# Fitting a minibinder to HxlR

The target is the bacterial helix-turn-helix transcriptional activator HxlR: MIRRCDVKEVGGKSYRCFFELTMQVIGGKWKPVILYHLSQEKVLRFGALKKSLYGITQRMLTKQLRELEADRIVTRTVFNEVPPKVEYSLTELGESLIPIFLEMKKWGIRYEECIAGEVITGDTYESVDDPE

The starting binder is a 64-residue miniprotein: GDEDVDYDLVNELAVGTLSDDELDEVYAIQEAEGPGAAVRAIRRHLRKKDPELADMISYFRRRQ

Computed backbone of the complex, before any changes:
Amino acid sequence: MIRRCDVKEVGGKSYRCFFELTMQVIGGKWKPVILYHLSQEKVLRFGALKKSLYGITQRMLTKQLRELEADRIVTRTVFNEVPPKVEYSLTELGESLIPIFLEMKKWGIRYEECIAGEVITGDTYESVDDPE
Amino acid sequence: GDEDVDYDLVNELAVGTLSDDELDEVYAIQEAEGPGAAVRAIRRHLRKKDPELADMISYFRRRQ
């Protein structure tokens, strides 16, 4: 019988394995996509993020960003210039997720190709049942 | 009046500067009384934190 340390805690999060910890920090419907956009654009204002995230409400985006800030993944900077602005960007820790998001995107492309039944070569089309 | 306010900038400032509790109040006011009342609530909270930002909301309706 393998006896394990059942639960670890860090930063108010409880987890049994590191994959669980990662999912608590960056998982969910919106956080991975928010972080991906920030990785591509480096710095974004709230309105720009909201426009890039089809269907997200202002309240939901605010909640997501505040949680990412609390987890030290995103930085919020207020500039008291004329006109004033508020910018969001990745922390150094947040930037370390970029290779992971790139691999997630690559997998998404492979998944889309598999499900769409796209022919890789003309000779293999007959072996794929495409419902189009 | 309130109809000329740059709501995008006001919302950007609100979500970037107000606490979660203050935002919850603003959202409740917006739902009950509309966006004009929400802007006034945002200005009220900002005036406590950063009077310059609060004053700038009054001028955002004007585009240079």

The site has two neighbouring parts. The target's helices present Phe46, Gln58, Arg59, Thr62, Arg66 and Glu69, while its strands and loops present Arg45, Arg76 and a largely nonpolar stretch from Val82 to Val86. Binder helix 1 spans both parts, helix 2 lies along the helices, and helix 4 meets the loop around target Pro84.

All structures and binding effects here are computed, with none measured. Each step mutates the binder and is compared with the reference, the best design so far.

## Helix 2 and the target's helical face

Asn11Ile, Asp20Tyr and Tyr27Phe together receive a prediction of far better binding. The pose shifts, and Ile11 exchanges a hydrogen bond to target Gln58 for packing on Phe46. Tyr20 gives up a salt bridge to target Arg66, instead lying against it and Thr62 and hydrogen-bonding to Glu69. Phe27 loses a hydrogen bond to target Thr62 but packs against Phe46, Gln58, Arg59 and Thr62. Added nonpolar contact probably helps, though the credit cannot be divided. All three mutations enter the reference.

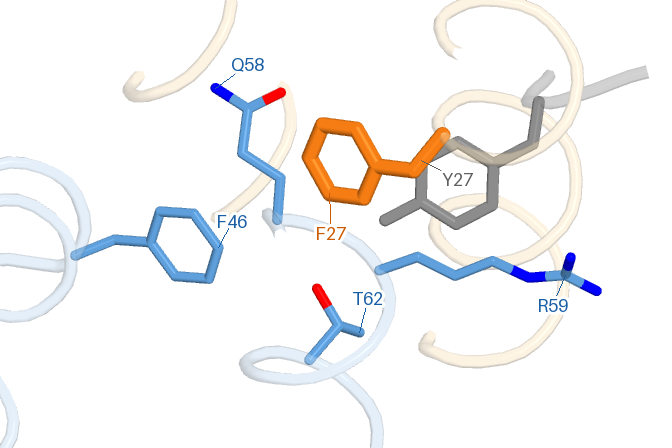
Tyr27Phe beside target Phe46, Gln58, Arg59 and Thr62, with the old side chain gray, the new one orange and target residues blue. In every panel, a dashed line is a polar contact in that particular model; some don't hold up in repeat predictions, and the text doesn't count them.

Here is what Gly16Tyr, Tyr20Lys and Glu31Leu are predicted to do: lower affinity sharply. No reliable pose emerges. Tyrosine may crowd the spot where Gly16 skims target Val78, Pro84 and Val86, while Lys20 and Leu31 make the binder more positive opposite target Arg66 and Arg59.

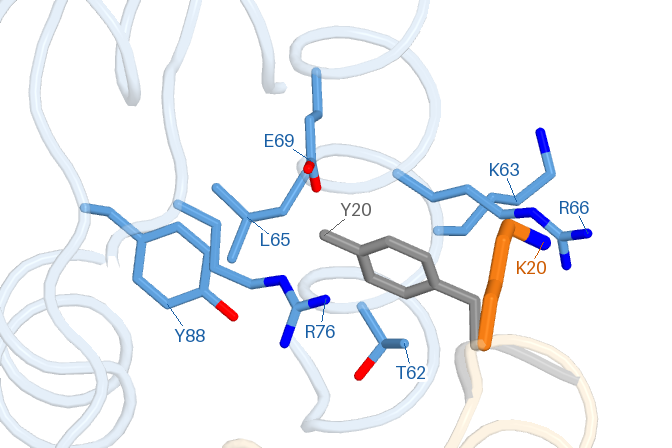
Tyr20Lys, overlaid on the reference pose, near target Thr62, Arg66 and Glu69.

If the binder undergoes Phe27Tyr, its complex is expected to form less readily. The hydrogen bond to target Thr62 returns, but the ring leaves Phe46, and binder Asp21 loses its salt bridge to target Arg66. This lone reversal suggests that the hydroxyl costs more in fit than its bond repays.

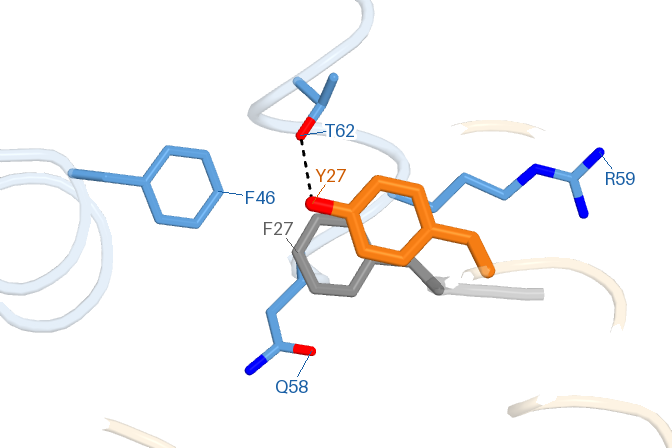
Phe27Tyr with target Phe46, Gln58, Arg59 and Thr62.

Introduced into the reference, Glu31His produces a predicted loss in binding. Glutamate rests against target Arg59, whereas histidine finds no lasting partner. A long, negative side chain probably suits this arginine better.

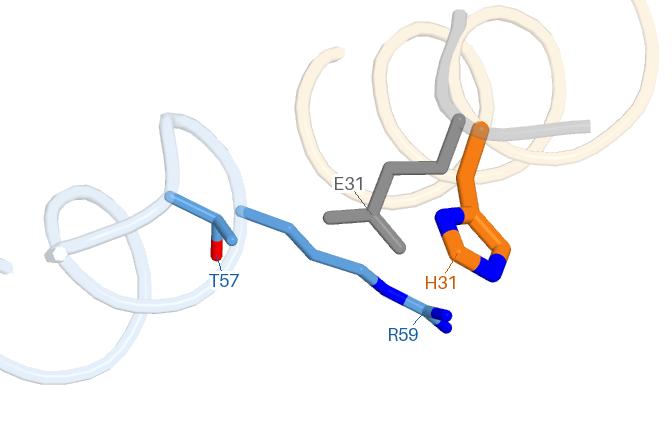
Glu31His near target Thr57 and Arg59.

## Helix 1, the strands and the flanking arginines

Assuming the binder acquires Gly16Ala, the modelled complex is more stable. Glycine only grazes the target, but alanine's methyl group settles against target Pro84, Lys85 and Val86. It appears to fill a small gap, and alanine also generally stabilizes helices. Ala16 joins the reference.

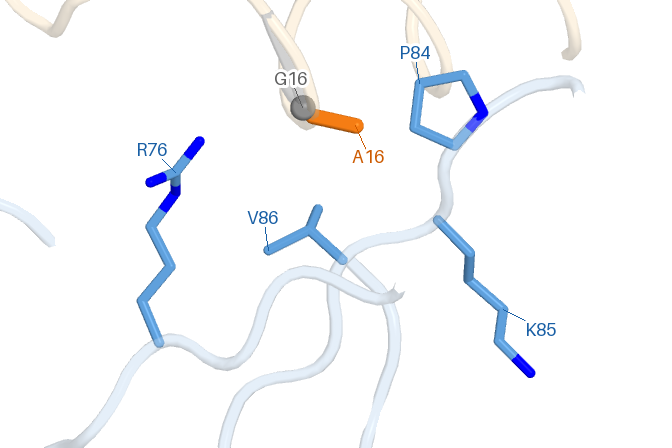
Gly16Ala with target Arg76, Pro84, Lys85 and Val86.

For Asp21Ser, the computed verdict is worse binding. Aspartate forms a salt bridge with target Arg66, and neutral serine keeps no steady contact. The lost charge pair is the likely cause.

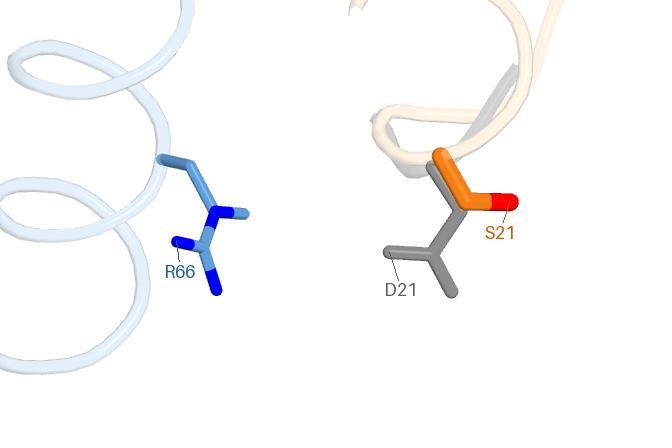
Asp21Ser beside target Arg66.

The predicted effect of Glu12Gly with Ala16Ile is a steep fall in affinity. The variant has no dependable pose. Glycine cannot supply Glu12's salt bridge to target Arg45 or its hydrogen bond to the Gly47 backbone, and branched isoleucine may fit poorly in alanine's place. Either could contribute.

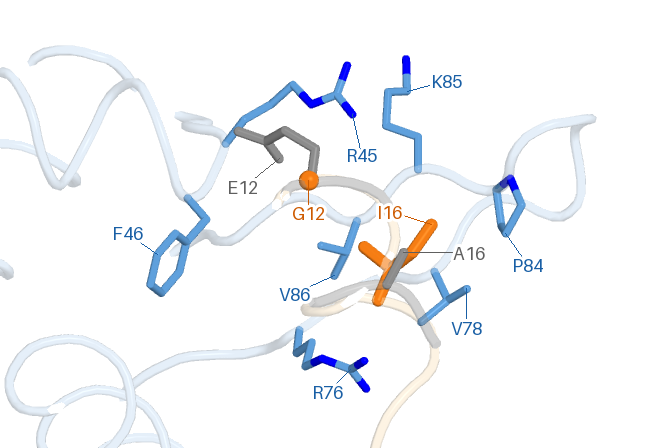
Ala16Ile and Glu12Gly, overlaid on the reference pose, near target Arg45, Pro84 and Val86.

With Phe27Asp, Glu31Tyr and Phe60Met, the complex is expected to form far less readily. Asp27 hydrogen-bonds to target Gln58 and Thr62 but covers less surface than the ring and misses Phe46. Tyr31 loses target Arg59, and Met60 only brushes target Pro83. The new polar bonds seem unable to offset the combined loss of packing.

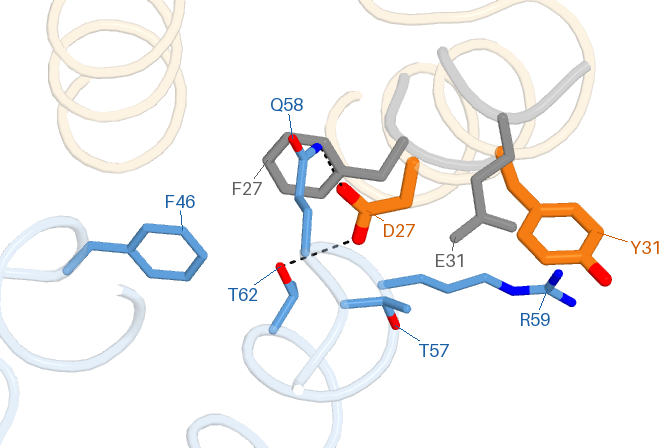
Phe27Asp and Glu31Tyr with target Phe46, Gln58, Arg59 and Thr62.

Added to the reference, Glu12Asp, Ala16Ser and Tyr20Asp cause a large computed loss in binding. No pose can be trusted. Asp12 keeps its charge but may fall short of target Arg45 and Gly47, Ser16 puts a hydroxyl on a nonpolar patch, and Asp20 removes the ring from target Thr62 and Arg66.

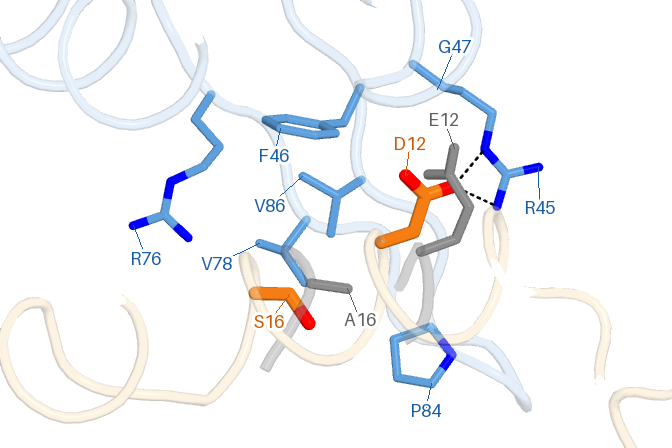
Ala16Ser and Glu12Asp near target Arg45, Gly47, Pro84 and Val86.

Given Val15Phe, the predicted complex is much less stable. Valine nestles among target Phe46, Val86 and Tyr88. Phenylalanine keeps Phe46 and reaches Thr62 but leaves the other two, and binder Ala16 also parts from target Val86. The ring appears too large for this recess, and a new hydrogen bond from binder Tyr20 to target Tyr88 does not compensate.

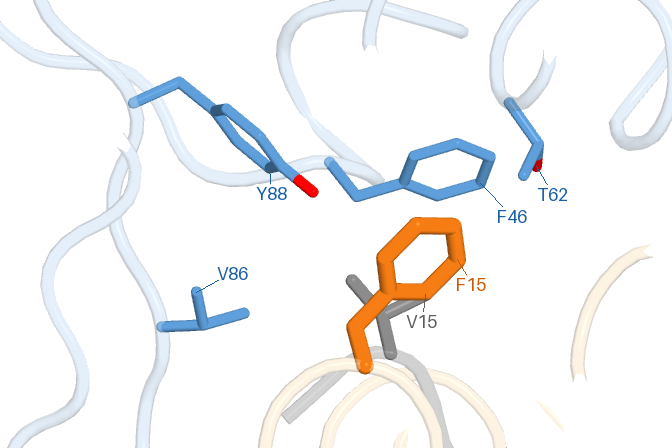
Val15Phe among target Phe46, Thr62, Val86 and Tyr88.

For Glu12Pro, Leu13Ala and Tyr20Arg, the prediction is far worse binding. The model gives no convincing pose. Proline removes the charge facing target Arg45 and may distort helix 1, alanine shortens the side chain resting on target Pro84, and Arg20 brings like charge toward target Arg66. Their separate costs are unknown.

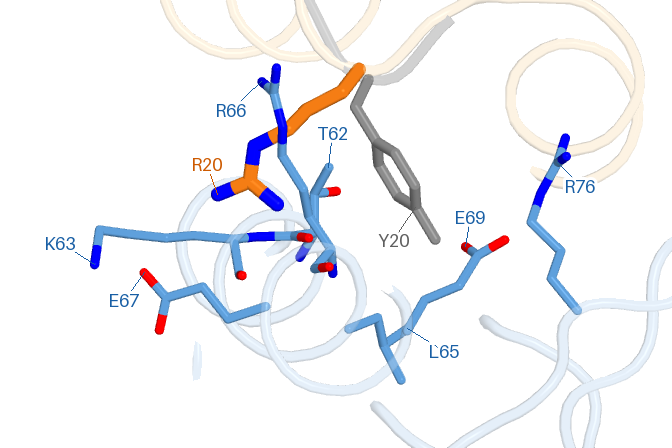
Tyr20Arg, overlaid on the reference pose, near target Thr62, Arg66 and Glu69.

## The rim and centre of the interface

Leu9Glu is predicted to leave affinity about unchanged. Neither side chain at this helix 1 position holds a target contact, which probably explains the tolerance. The reference keeps leucine.

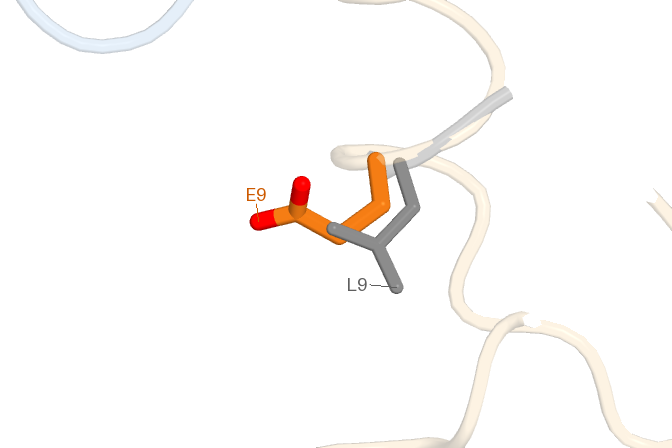
Leu9Glu, with no target residue close enough to draw.

If the binder takes on Ile11Leu, Phe27His and Glu31Asn, the modelled complex forms far less readily. Leu11 leaves target Phe46 and just skims Gln58, while His27 and Asn31 hold no steady contacts. The pose shifts, and binder Leu13 loses target Pro84. Weakening the packing around target Phe46 and Arg59 together may unseat the binder.

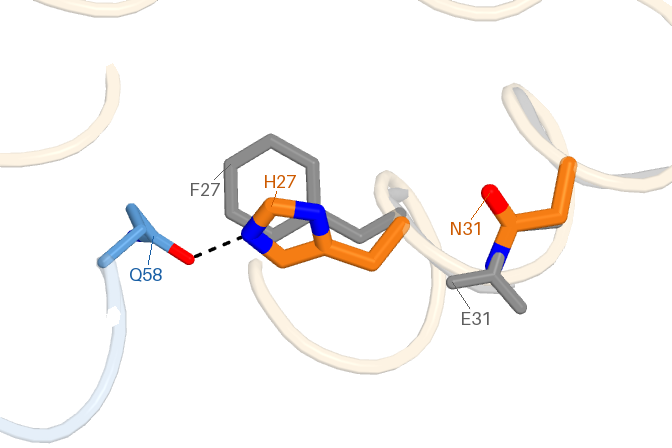
Phe27His and Glu31Asn near target Gln58, with the old binder overlaid on the new pose.

In the reference, Ala16Trp with Tyr20Glu produces an expected loss in binding. Tryptophan spreads over target Arg76, Val78, Pro84 and Val86, but Glu20 scarcely reaches target Arg66. The pose moves, and binder Glu12 loses its packing on target Arg45 and its bond to Gly47. A larger local footprint may thus come at the expense of contacts elsewhere.

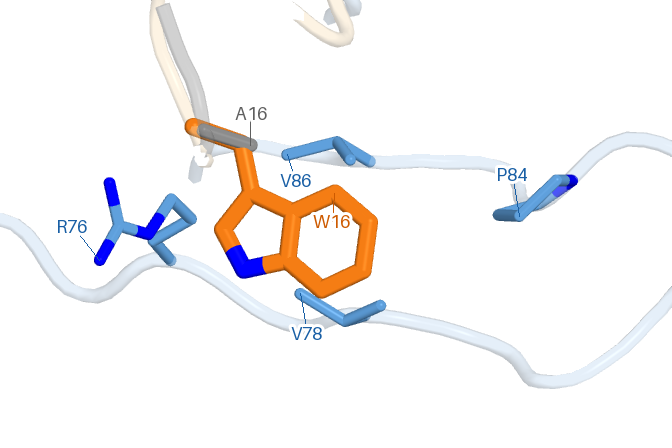
Ala16Trp with target Arg76, Val78, Pro84 and Val86, the old binder overlaid on the new pose.

Assuming the binder acquires Ser58Arg, the computed complex is about as stable as before. This helix 4 position has no regular target contact with either residue, so the added charge apparently matters little. Serine stays.

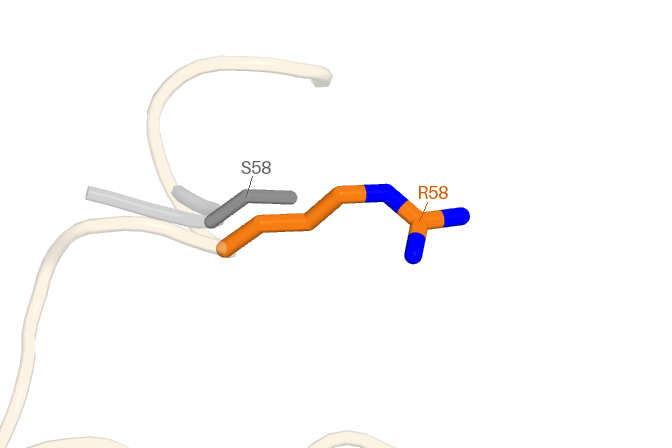
Ser58Arg, with no target residue near enough to show.

Asp24Asn, Gln30Asn and Phe60Leu draw a prediction of far worse binding. Asn24 loses the salt bridge to target Arg59, the shorter Asn30 loses the hydrogen bond to target Gln58, and Leu60 hardly meets target Pro83. The bridge from binder Asp21 to target Arg66 also disappears. Modest changes in charge and reach seem to add up.

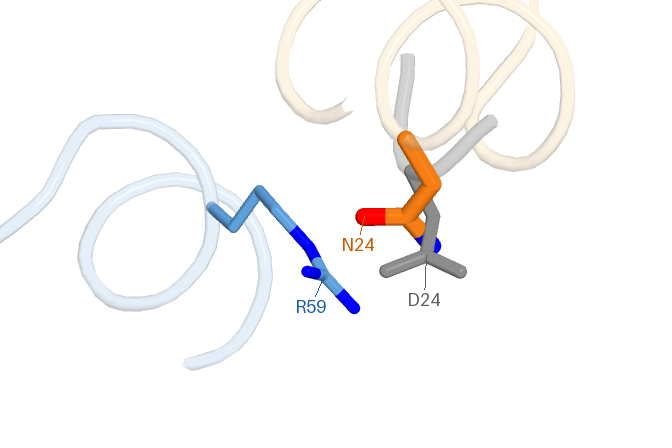
Asp24Asn beside target Arg59.

Here is what Ala16Ile, Tyr20Gln and Met56Tyr do in the model: they lower affinity. Ile16 keeps alanine's partners and adds target Val78, and Tyr56 meets target Val82 and Pro83 as methionine does. Gln20 hydrogen-bonds to target Thr62 but loses Arg66 and Glu69. The pose shifts, and binder Glu12 again loses its bond to target Gly47. Isoleucine can evidently be accommodated, though its bulk or the missing Tyr20 ring may displace the binder.

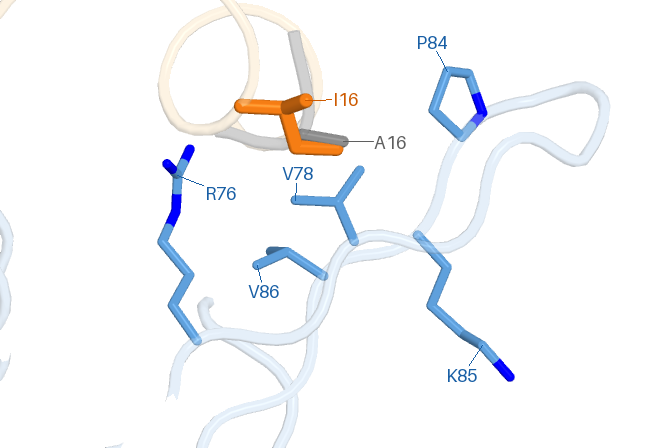
Ala16Ile with target Arg76, Val78, Pro84, Lys85 and Val86.

If the binder undergoes Asp21Thr, Glu31Asp and Leu53Tyr, its complex is predicted to form less readily. Thr21 forfeits the salt bridge to target Arg66, and Asp31 keeps its charge but only grazes target Arg59. Tyr53 rests on target Pro84 just as leucine does, so the weakened arginine contacts are the likelier cause.

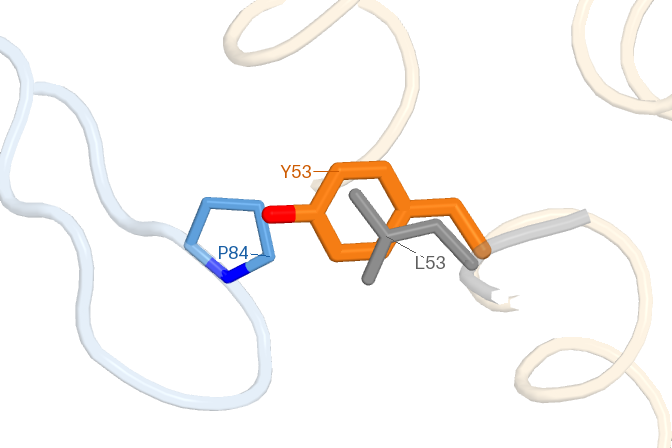
Leu53Tyr beside target Pro84.

Introduced into the reference, Gln30Glu and Pro35Asp produce a predicted gain in binding. Glu30 packs against target Gln58 in place of a hydrogen bond, and position 35, in helix 3, remains without steady contact. Binder Glu31 gains a hydrogen bond to target Thr57, and binder Ile11 and Thr17 gain packing on target Gln58 and Pro84 respectively, though binder Val15 loses target Tyr88. Extra negative charge may suit this arginine-rich site, but neither mutation is tested alone. Both are kept.

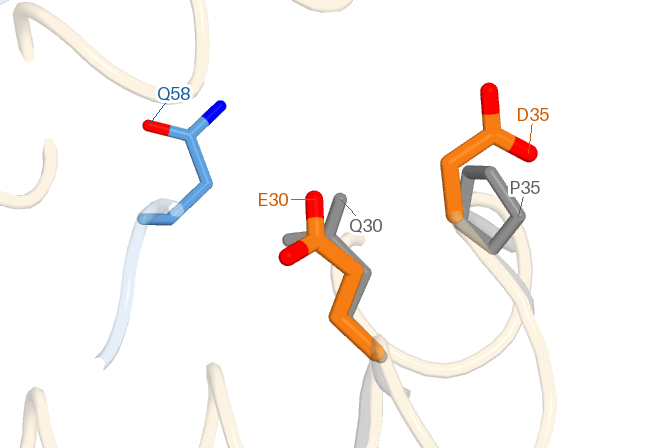
Gln30Glu and Pro35Asp, with target Gln58.

## The assembled interface

The best design carries Asn11Ile, Gly16Ala, Asp20Tyr, Tyr27Phe, Gln30Glu and Pro35Asp. It is predicted to bind far better than the starting binder, with a confidently modelled interface.

Its sequence is: GDEDVDYDLVIELAVATLSYDELDEVFAIEEAEGDGAAVRAIRRHLRKKDPELADMISYFRRRQ

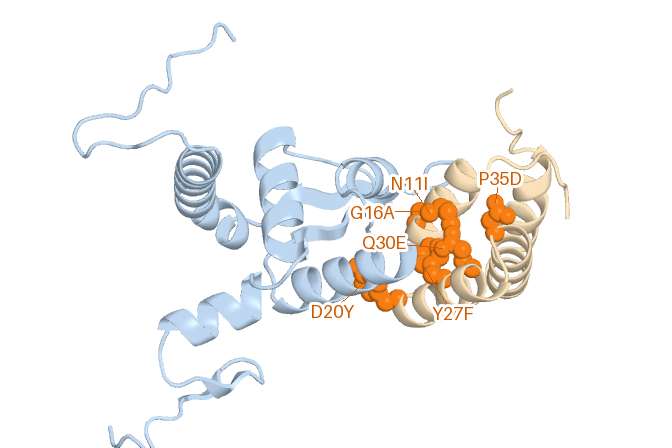
The whole final complex, with the target pale blue, the binder pale orange and side chains that differ from the start as orange spheres.

The predictions favor closely fitted nonpolar side chains bordered by acids. On binder helix 1, Ile11 and a compact Val15 cover target Phe46, while a small Ala16 fits against target Pro84 to Val86. Binder Leu13, Leu53 and Met56 add packing at the target's Pro83 and Pro84. On helix 2, phenylalanine is preferred to tyrosine at 27, against target Gln58, Arg59 and Thr62, and Tyr20 spans target Thr62, Arg66 and Glu69.

The favored acids face the target's arginines: binder Glu12 at Arg45, Asp21 at Arg66, and Asp24 and Glu31 at Arg59. Single mutations support Val15, Ala16, Asp21, Phe27 and Glu31, whereas the evidence for Ile11, Glu12, Tyr20 and Asp24 comes from combined changes.

The predictions argue against an aromatic ring at binder position 15, polar replacements at 27, and neutralizing or shortening these acids. More tentatively, they disfavor bulk at 16 and loss of the ring at 20. Binder positions 9 and 58, which make no steady contact, tolerate the changes tried.